Mutational analysis of a nanobody designed against a Ferrovum transcriptional regulator

The target was a transcriptional regulator from Ferrovum, possibly a single domain of it.

Target sequence: MKPILLAYLRTLSVSQKDELAHACNTSIGYIRKACSKGQLLSPERCVLIEQISQGVVTRKDLRPDDWHLIWPEKKQDWSMPLTQGSTN

Starting nanobody, numbered sequentially along the chain: QVQLVESGGGLVQAGGSLRLSCAASGSTSSIYLMGWYRQAPGKQRDFLAVIFSSGDTLYADSVKGRFTISRDNAKNTAYLQMNSLKVEDTAVYYCAALRKNSVTKWYWGQGTQVTVSS

The predicted pose of the binder on its target:
């Protein structure tokens, strides 16, 4: 687990941490335990964390050894033109 | 409730420098962090840097050592100093802000074009 997730979490308030964990269908305690034990978060949670953090923490950051096997489409360096700022 | 306006974009030769500004207006006391992103044609929007109200910063690995984010709290303005620019830095640069009591309520500027020519 890359230290950028821990750095990002450290900057969040208690309510922001709980909101993040709820959006990822988990608890902040689970996320912290996974970080401390070096356990990987599920691919779904990695995508959600990237989306919620607006790329401050990426799925490549969270799964550095196997992201390209799980998301081979990202090897092409293509982007989705829509952002979460498109009014929804 | 918060409006962000970027400025300082333009055309610059490779190896050059450029400073972007992002002025925030409206309910600016509720801003927790400000940051910079960019999007090149056909690519996804990339995170570059954030600065928190505390002054703490985080950078993407791709720009560490070349880009510096700073903030003037009195002016509610964030800056991105970009040095040693490369052609691959060509993109629309977006300012972003996150509200204090949310992880999902991001505000975005309209973007400013930066073009780096060889």
């Amino acid at each position: 687990m890359k230290p950028i997730l821990l750095a990002y979490l450290r900057t969040l308030s208690v309510s922001q941490k709980d909101e993040l964990a709820h959006a990822c269908n988990t608890s902040i305690g689970y996320i912290r335990k996974a970080c401390s034990k070096g356990q990987l978060l599920s691919p779904e949670r990695c995508v959600l964390i990237e989306q919620i953090s607006q790329g401050v923490v990426t799925r490549k950051d969270l799964r550095p050894d196997d992201w390209h096997l799980i998301w081979p489409e990202k090897k092409q360096d293509w982007s989705m033109p829509l952002t979460q700022g498109s009014t929804n | 409730q918060v409006q962000l306006v970027e400025s300082g974009g333009g055309l610059v030769q490779a190896g050059g420098s450029l400073r972007l500004s992002c002025a925030a207006s409206g309910s600016t006391s509720s801003i927790y962090l400000m940051g910079w992103y960019r999007q090149a044609p056909g690519k996804q929007r990339d995170f570059l840097a954030v600065i928190f109200s505390s002054g703490d910063t985080l950078y993407a690995d791709s720009v560490k050592g070349r880009f510096t984010i700073s903030r003037d709290n009195a002016k509610n303005t964030a800056y991105l100093q970009m040095n040693s620019l490369k052609v691959e830095d060509t993109a629309v640069y977006y300012c972003a802000a996150l509200r204090k009591n949310s992880v999902t309520k991001w505000y975005w500027g309209q973007g400013t074009q930066v073009t780096v020519s060889s």

All structures and effects on binding described here are computed estimates, and none was measured.

1. The first round introduced V50->Y in CDR2 of the binder, where the valine had rested against target V56. The variant was predicted to bind less strongly than the reference, which was the starting design. No reliable binding mode emerged, so the tyrosine's contacts could not be assigned. Its ring may have been too large for a space that suited two small aliphatic side chains.

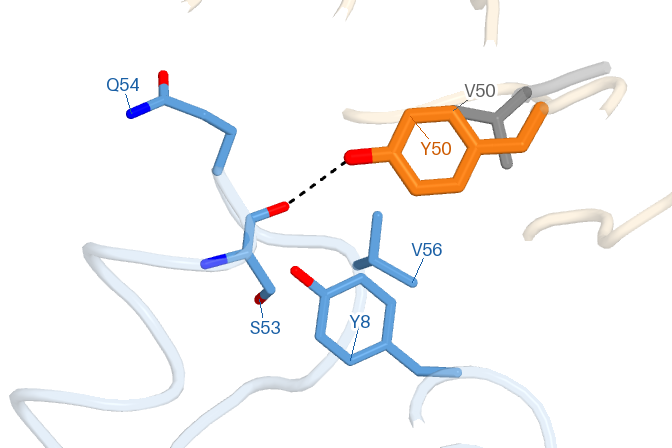
V50->Y near target Y8, S53, Q54 and V56, with the old side chain in gray, the new one in orange and target residues in blue. Here and below, any dashes link polar atoms that lie close in one sampled model; only those that persist from model to model count as bonds in the text.

2. Y32->K replaced a CDR1 tyrosine that lay against target T11 and hydrogen-bonded to its backbone. In terms of predicted binding, this was neither a gain nor a loss, and the reference was kept. The lysine preserved the hydrogen bond without the packing, which suggested that the aromatic ring contributed little.

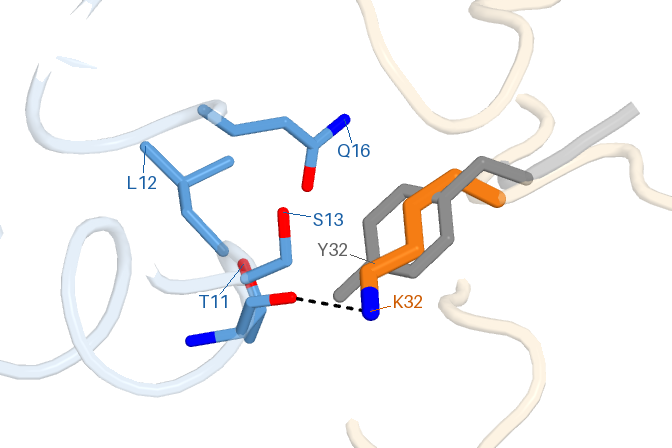
Y32->K beside target T11, L12, S13 and Q16.

3. K100->L altered a CDR3 residue whose backbone was hydrogen-bonded to target Q16. With this mutation, the binder was expected to bind equally well, and the reference again stood. The leucine only grazed Q16, so neither the lysine's charge nor that bond appeared essential.

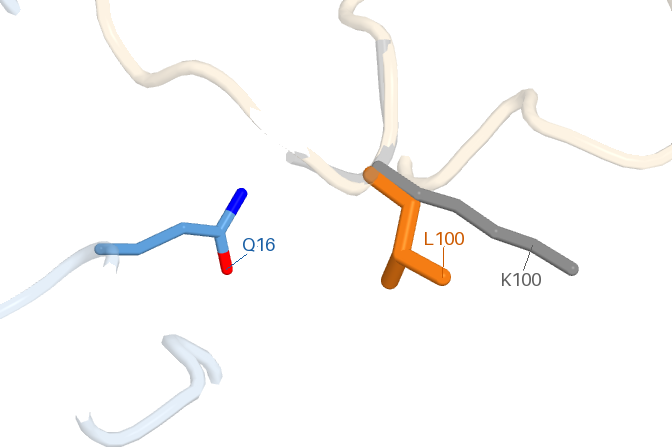
K100->L beside target Q16.

4. Y32->T/F52->D/V103->L changed all three CDRs. Binder Y32 and F52 had both contacted target T11, while V103 had nestled among target L12, Q16, E19, L20 and I52, its backbone bonded to E19. The prediction was that the combination weakened binding, and it was dropped. The variant could not be placed on the target with confidence. A carboxylate in place of a nonpolar ring, or crowding by the leucine, might have been responsible, but the effects could not be separated.

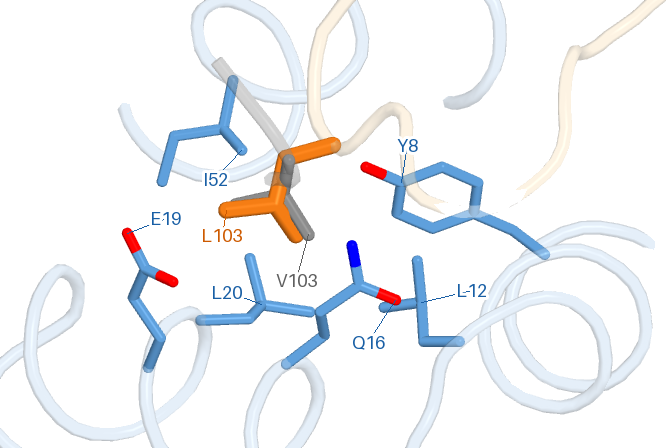
V103->L among target Y8, L12, Q16, E19, L20 and I52.

5. Y32->N returned to the CDR1 tyrosine that packed and hydrogen-bonded at target T11. In a word, the predicted binding was better, and this variant became the reference. The asparagine formed a hydrogen bond with target Q16, and binder S102 gained one with target E19. A short amide can both donate and accept hydrogen bonds, and it probably matched Q16 better than the longer tyrosine or lysine had.

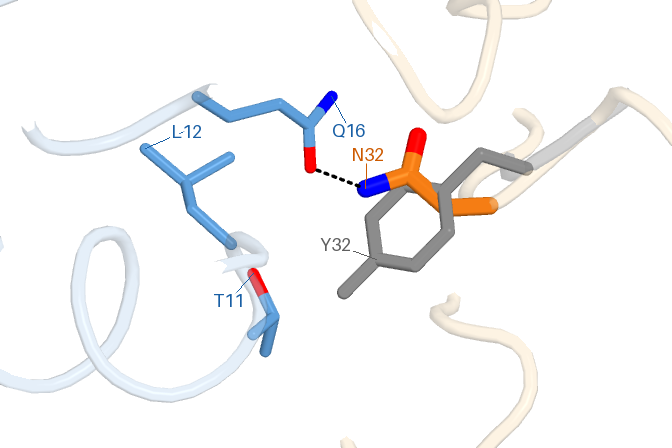
Y32->N beside target T11, L12 and Q16.

6. N32->H/N101->S/W106->Q removed that asparagine and changed two CDR3 residues. Binder N101 had only brushed target S15, Q16 and E19, whereas W106 had lain against target S53 and Q54 and hydrogen-bonded to the backbone of I52. The variant was predicted to bind far less strongly than the reference and was discarded. Its position on the target was uncertain. Loss of the broad indole surface was a plausible cause, although this round did not isolate it.

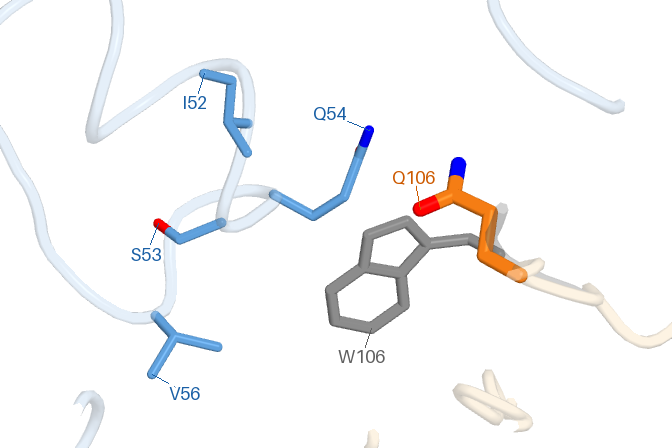
W106->Q, overlaid on the reference pose, with target I52, S53, Q54 and V56.

7. W106->M changed only the tryptophan that contacted target I52, S53 and Q54. For predicted binding, this was a large step backward, and the tryptophan was retained. The model found no dependable arrangement of the complex. Methionine is hydrophobic but has neither a flat ring nor an NH donor, so hydrophobicity alone seemed insufficient at this site.

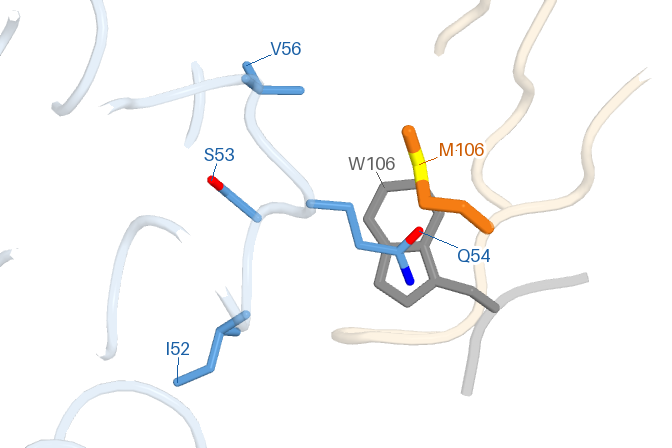
W106->M beside target I52, S53, Q54 and V56.

8. N32->Y/R99->H/S102->Y involved three binder residues bonded to target Q16, N32 through its side chain and the CDR3 residues R99 and S102 through their backbones. S102 also bonded to target E19. With these mutations, the binder was expected to bind worse, so they were not adopted. Y32 regained the target's T11 backbone and packed against T11 and L12, H99 kept the Q16 bond, and binder T104 came against target I52. Y102, however, made only marginal contact with Q16 and E19. Reversing the favorable mutation at 32 and losing the bonds at 102 may both have contributed.

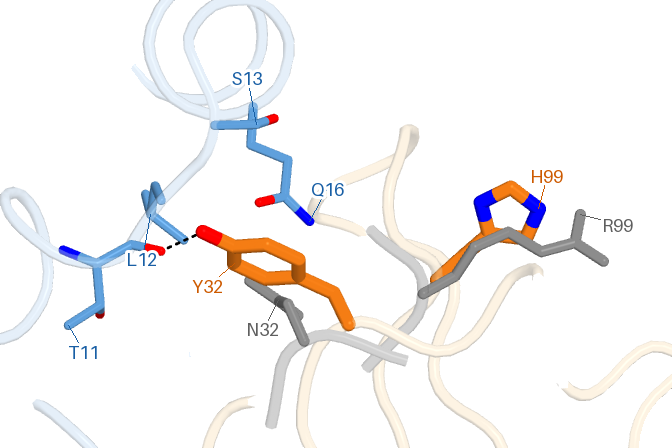
N32->Y/R99->H near target T11, L12, S13 and Q16.

9. K100->S shortened the CDR3 lysine whose backbone bonded to target Q16. The prediction was that it strengthened binding greatly, and the variant became the reference. The backbone of S100 bonded to target S13 instead, while binder S102 lost its bond to E19. Since leucine had made no difference here in round 3, albeit alongside Y32, removing the charge was unlikely to be the whole explanation. A small polar residue may have let CDR3 settle against the target loop containing S13.

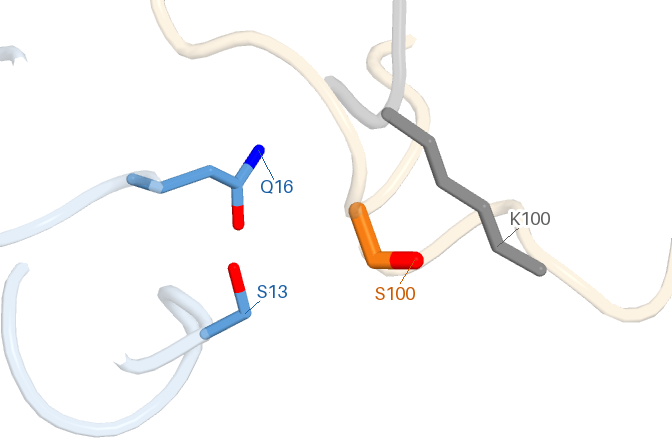
K100->S beside target S13 and Q16.

10. M34->W enlarged a CDR1 residue that had no persistent contact with the target. The predicted effect on binding was, in a word, neutral, and methionine was kept. The tryptophan did not engage the target either, probably because this position usually faces the nanobody's core.

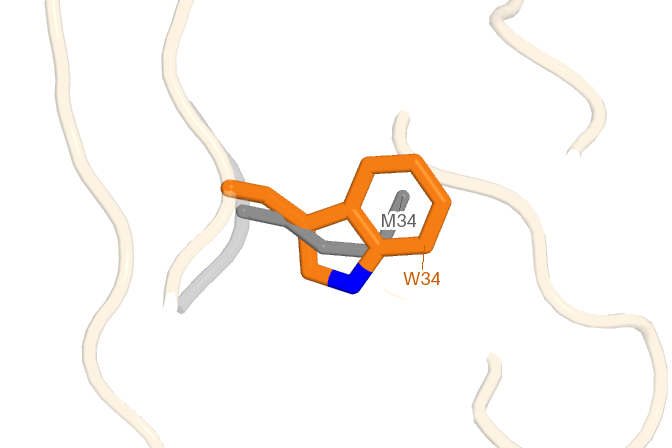
M34->W, with no target residue close enough to be drawn.

11. L33->R/V50->A/F52->Y altered a hydrophobic patch of CDR1 and CDR2. In the reference, binder L33 touched target Y8, V50 touched V56, and F52 covered A7, Y8 and T11. The variant was predicted to bind much less strongly and was set aside. No trustworthy pose was obtained. Adding a charge and a hydroxyl while shrinking the valine may have spoiled the nonpolar fit, although no single mutation could be blamed.

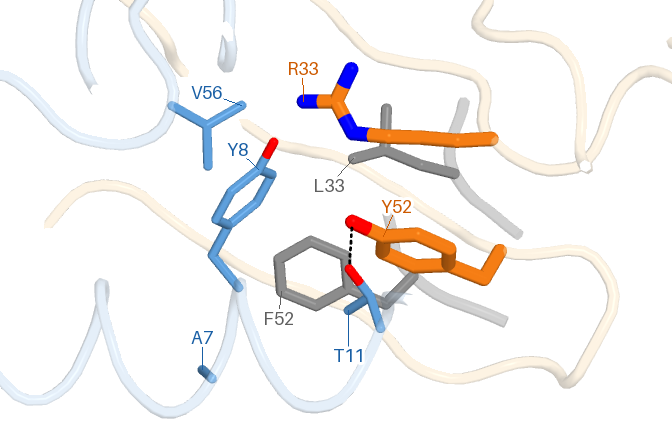
F52->Y/L33->R near target A7, Y8, T11 and V56.

12. L58->V/R99->A/V103->A trimmed three side chains. L58 in CDR2 had touched target I4, the R99 backbone had bonded to Q16, and V103 had occupied the hollow between target L12, Q16, E19, L20 and I52. Predicted binding neither gained nor lost, and the reference was unchanged. V58 still reached I4, A99 and A103 kept their backbone bonds, and A103 packed against Q16, E19 and L20 but no longer L12 or I52. Binder N32 lost bonds to target T11 and Q16, the S100 backbone switched from S13 to Q16, and S102 regained E19. These changes may have offset one another, and the arginine side chain appeared dispensable.

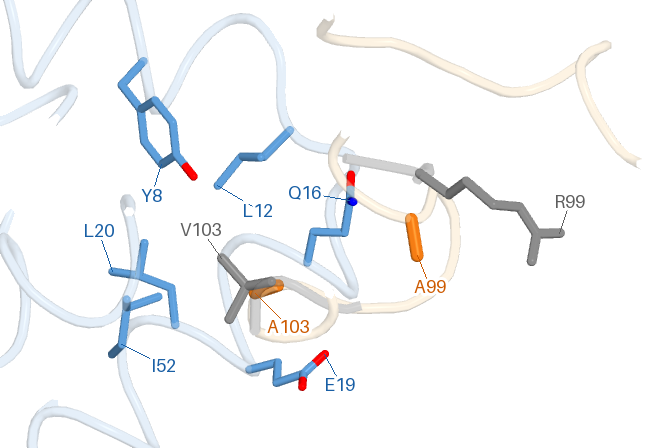
V103->A/R99->A near target Y8, L12, Q16, E19, L20 and I52.

13. F52->S/S53->Q/L98->F replaced the ring covering target A7, Y8 and T11, along with two peripheral residues. Binder S53 in CDR2 had grazed T11, and L98 in CDR3 had grazed L12 and Q16. With these mutations, the binder was expected to bind worse, and they were not carried forward. S52 touched only T11, Q53 had no lasting contact, and F98 packed against L12. Binder L33 gained contact with T11 and L58 with A7 and Y8, while W106 lost target S53. The neighboring leucines may have been an incomplete substitute for the phenylalanine on this helix.

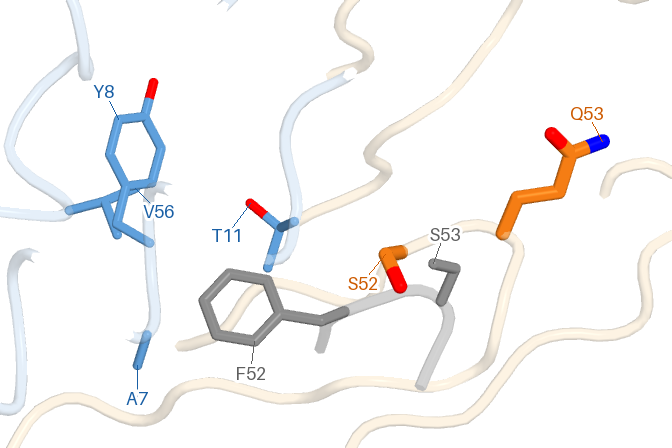
F52->S/S53->Q near target A7, Y8, T11 and V56.

14. N32->T/S100->K/W106->V changed binder residues that hydrogen-bonded to the target, N32 to T11 and Q16, S100 to S13, and W106 to I52, with the tryptophan also covering S53 and Q54. The prediction was that binding weakened, and the reference was retained. The nanobody adopted a different pose, in which T32 rested on T11, K100 scarcely reached it, and V106 lay against Q54 and V56. None of these positions kept its hydrogen bonds, in keeping with earlier evidence for the residues replaced, but their separate shares were unknown.

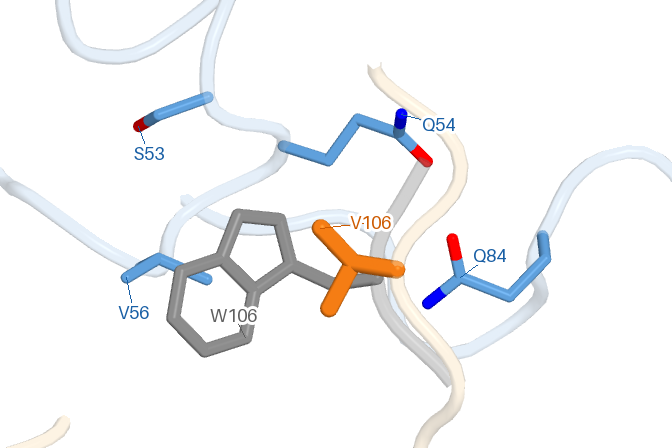
W106->V, with the old binder overlaid on the variant's pose, near target S53, Q54, V56 and Q84.

15. S102->H replaced the CDR3 serine whose backbone bonded to target Q16. In a word, the predicted binding was worse, so serine stayed. The histidine kept the same bond, and the contacts therefore did not explain the decline. Together with the tyrosine in round 8, it hinted that this part of the loop disfavored bulky rings.

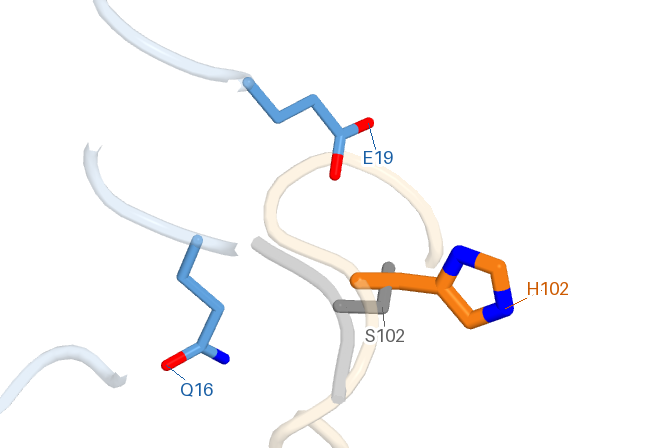
S102->H beside target Q16 and E19.

16. L33->M/R99->T/T104->Y changed the leucine against target Y8, the arginine whose backbone bonded to Q16, and a CDR3 threonine that bonded to E19 and touched I52. The variant was predicted to bind more strongly and became the reference. M33 and T99 preserved their predecessors' contacts, while Y104 gave up the hydrogen bond and packed against both E19 and I52. Binder S102 regained its bond to E19, and V103 lost contact with L20. The tyrosine's broader surface may have helped, with serine satisfying the glutamate, but no mutation was tested alone.

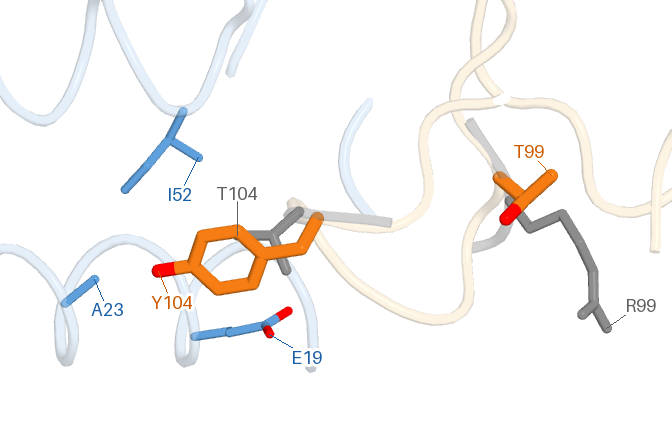
T104->Y/R99->T near target E19, A23 and I52.

The round 16 variant was the best design overall. It carried Y32->N/L33->M/R99->T/K100->S/T104->Y, had a confidently modelled interface, and was predicted to bind far better than the starting nanobody.

Final sequence: QVQLVESGGGLVQAGGSLRLSCAASGSTSSINMMGWYRQAPGKQRDFLAVIFSSGDTLYADSVKGRFTISRDNAKNTAYLQMNSLKVEDTAVYYCAALTSNSVYKWYWGQGTQVTVSS

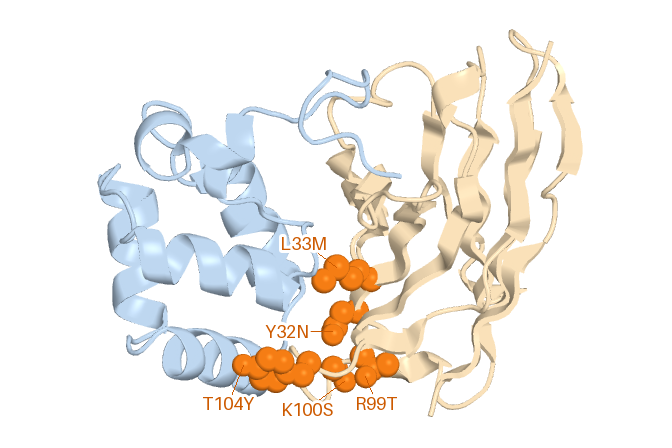
The final complex, with the target in pale blue, the binder in pale orange and the side chains that differ from the start as orange spheres.

Against this target, the predictions favored short polar side chains facing T11, S13, Q16 and E19. Asparagine at binder position 32 and serine at 100 had the clearest support, and serine was preferred to histidine at 102. Much of the hydrogen bonding here came from the CDR3 backbone, which may explain why position 99 tolerated different side chains. A small aliphatic residue suited 103, and tyrosine at 104 was compatible with the surface of target E19 and I52.

The other main requirement was tryptophan at binder position 106, against target I52, S53 and Q54, where framework Y37 and W108 also met Q54 and F47 covered G55 and V56. Nonpolar residues were favored over the target's I4, A7 and Y8, namely binder L58, F52 and methionine or leucine at 33, although this rested on combined mutations. The predictions argued against replacing W106, placing tyrosine at 50 or a bulky ring at 102, restoring lysine at 100 and, less certainly, making the patch at 33 and 52 polar or charged.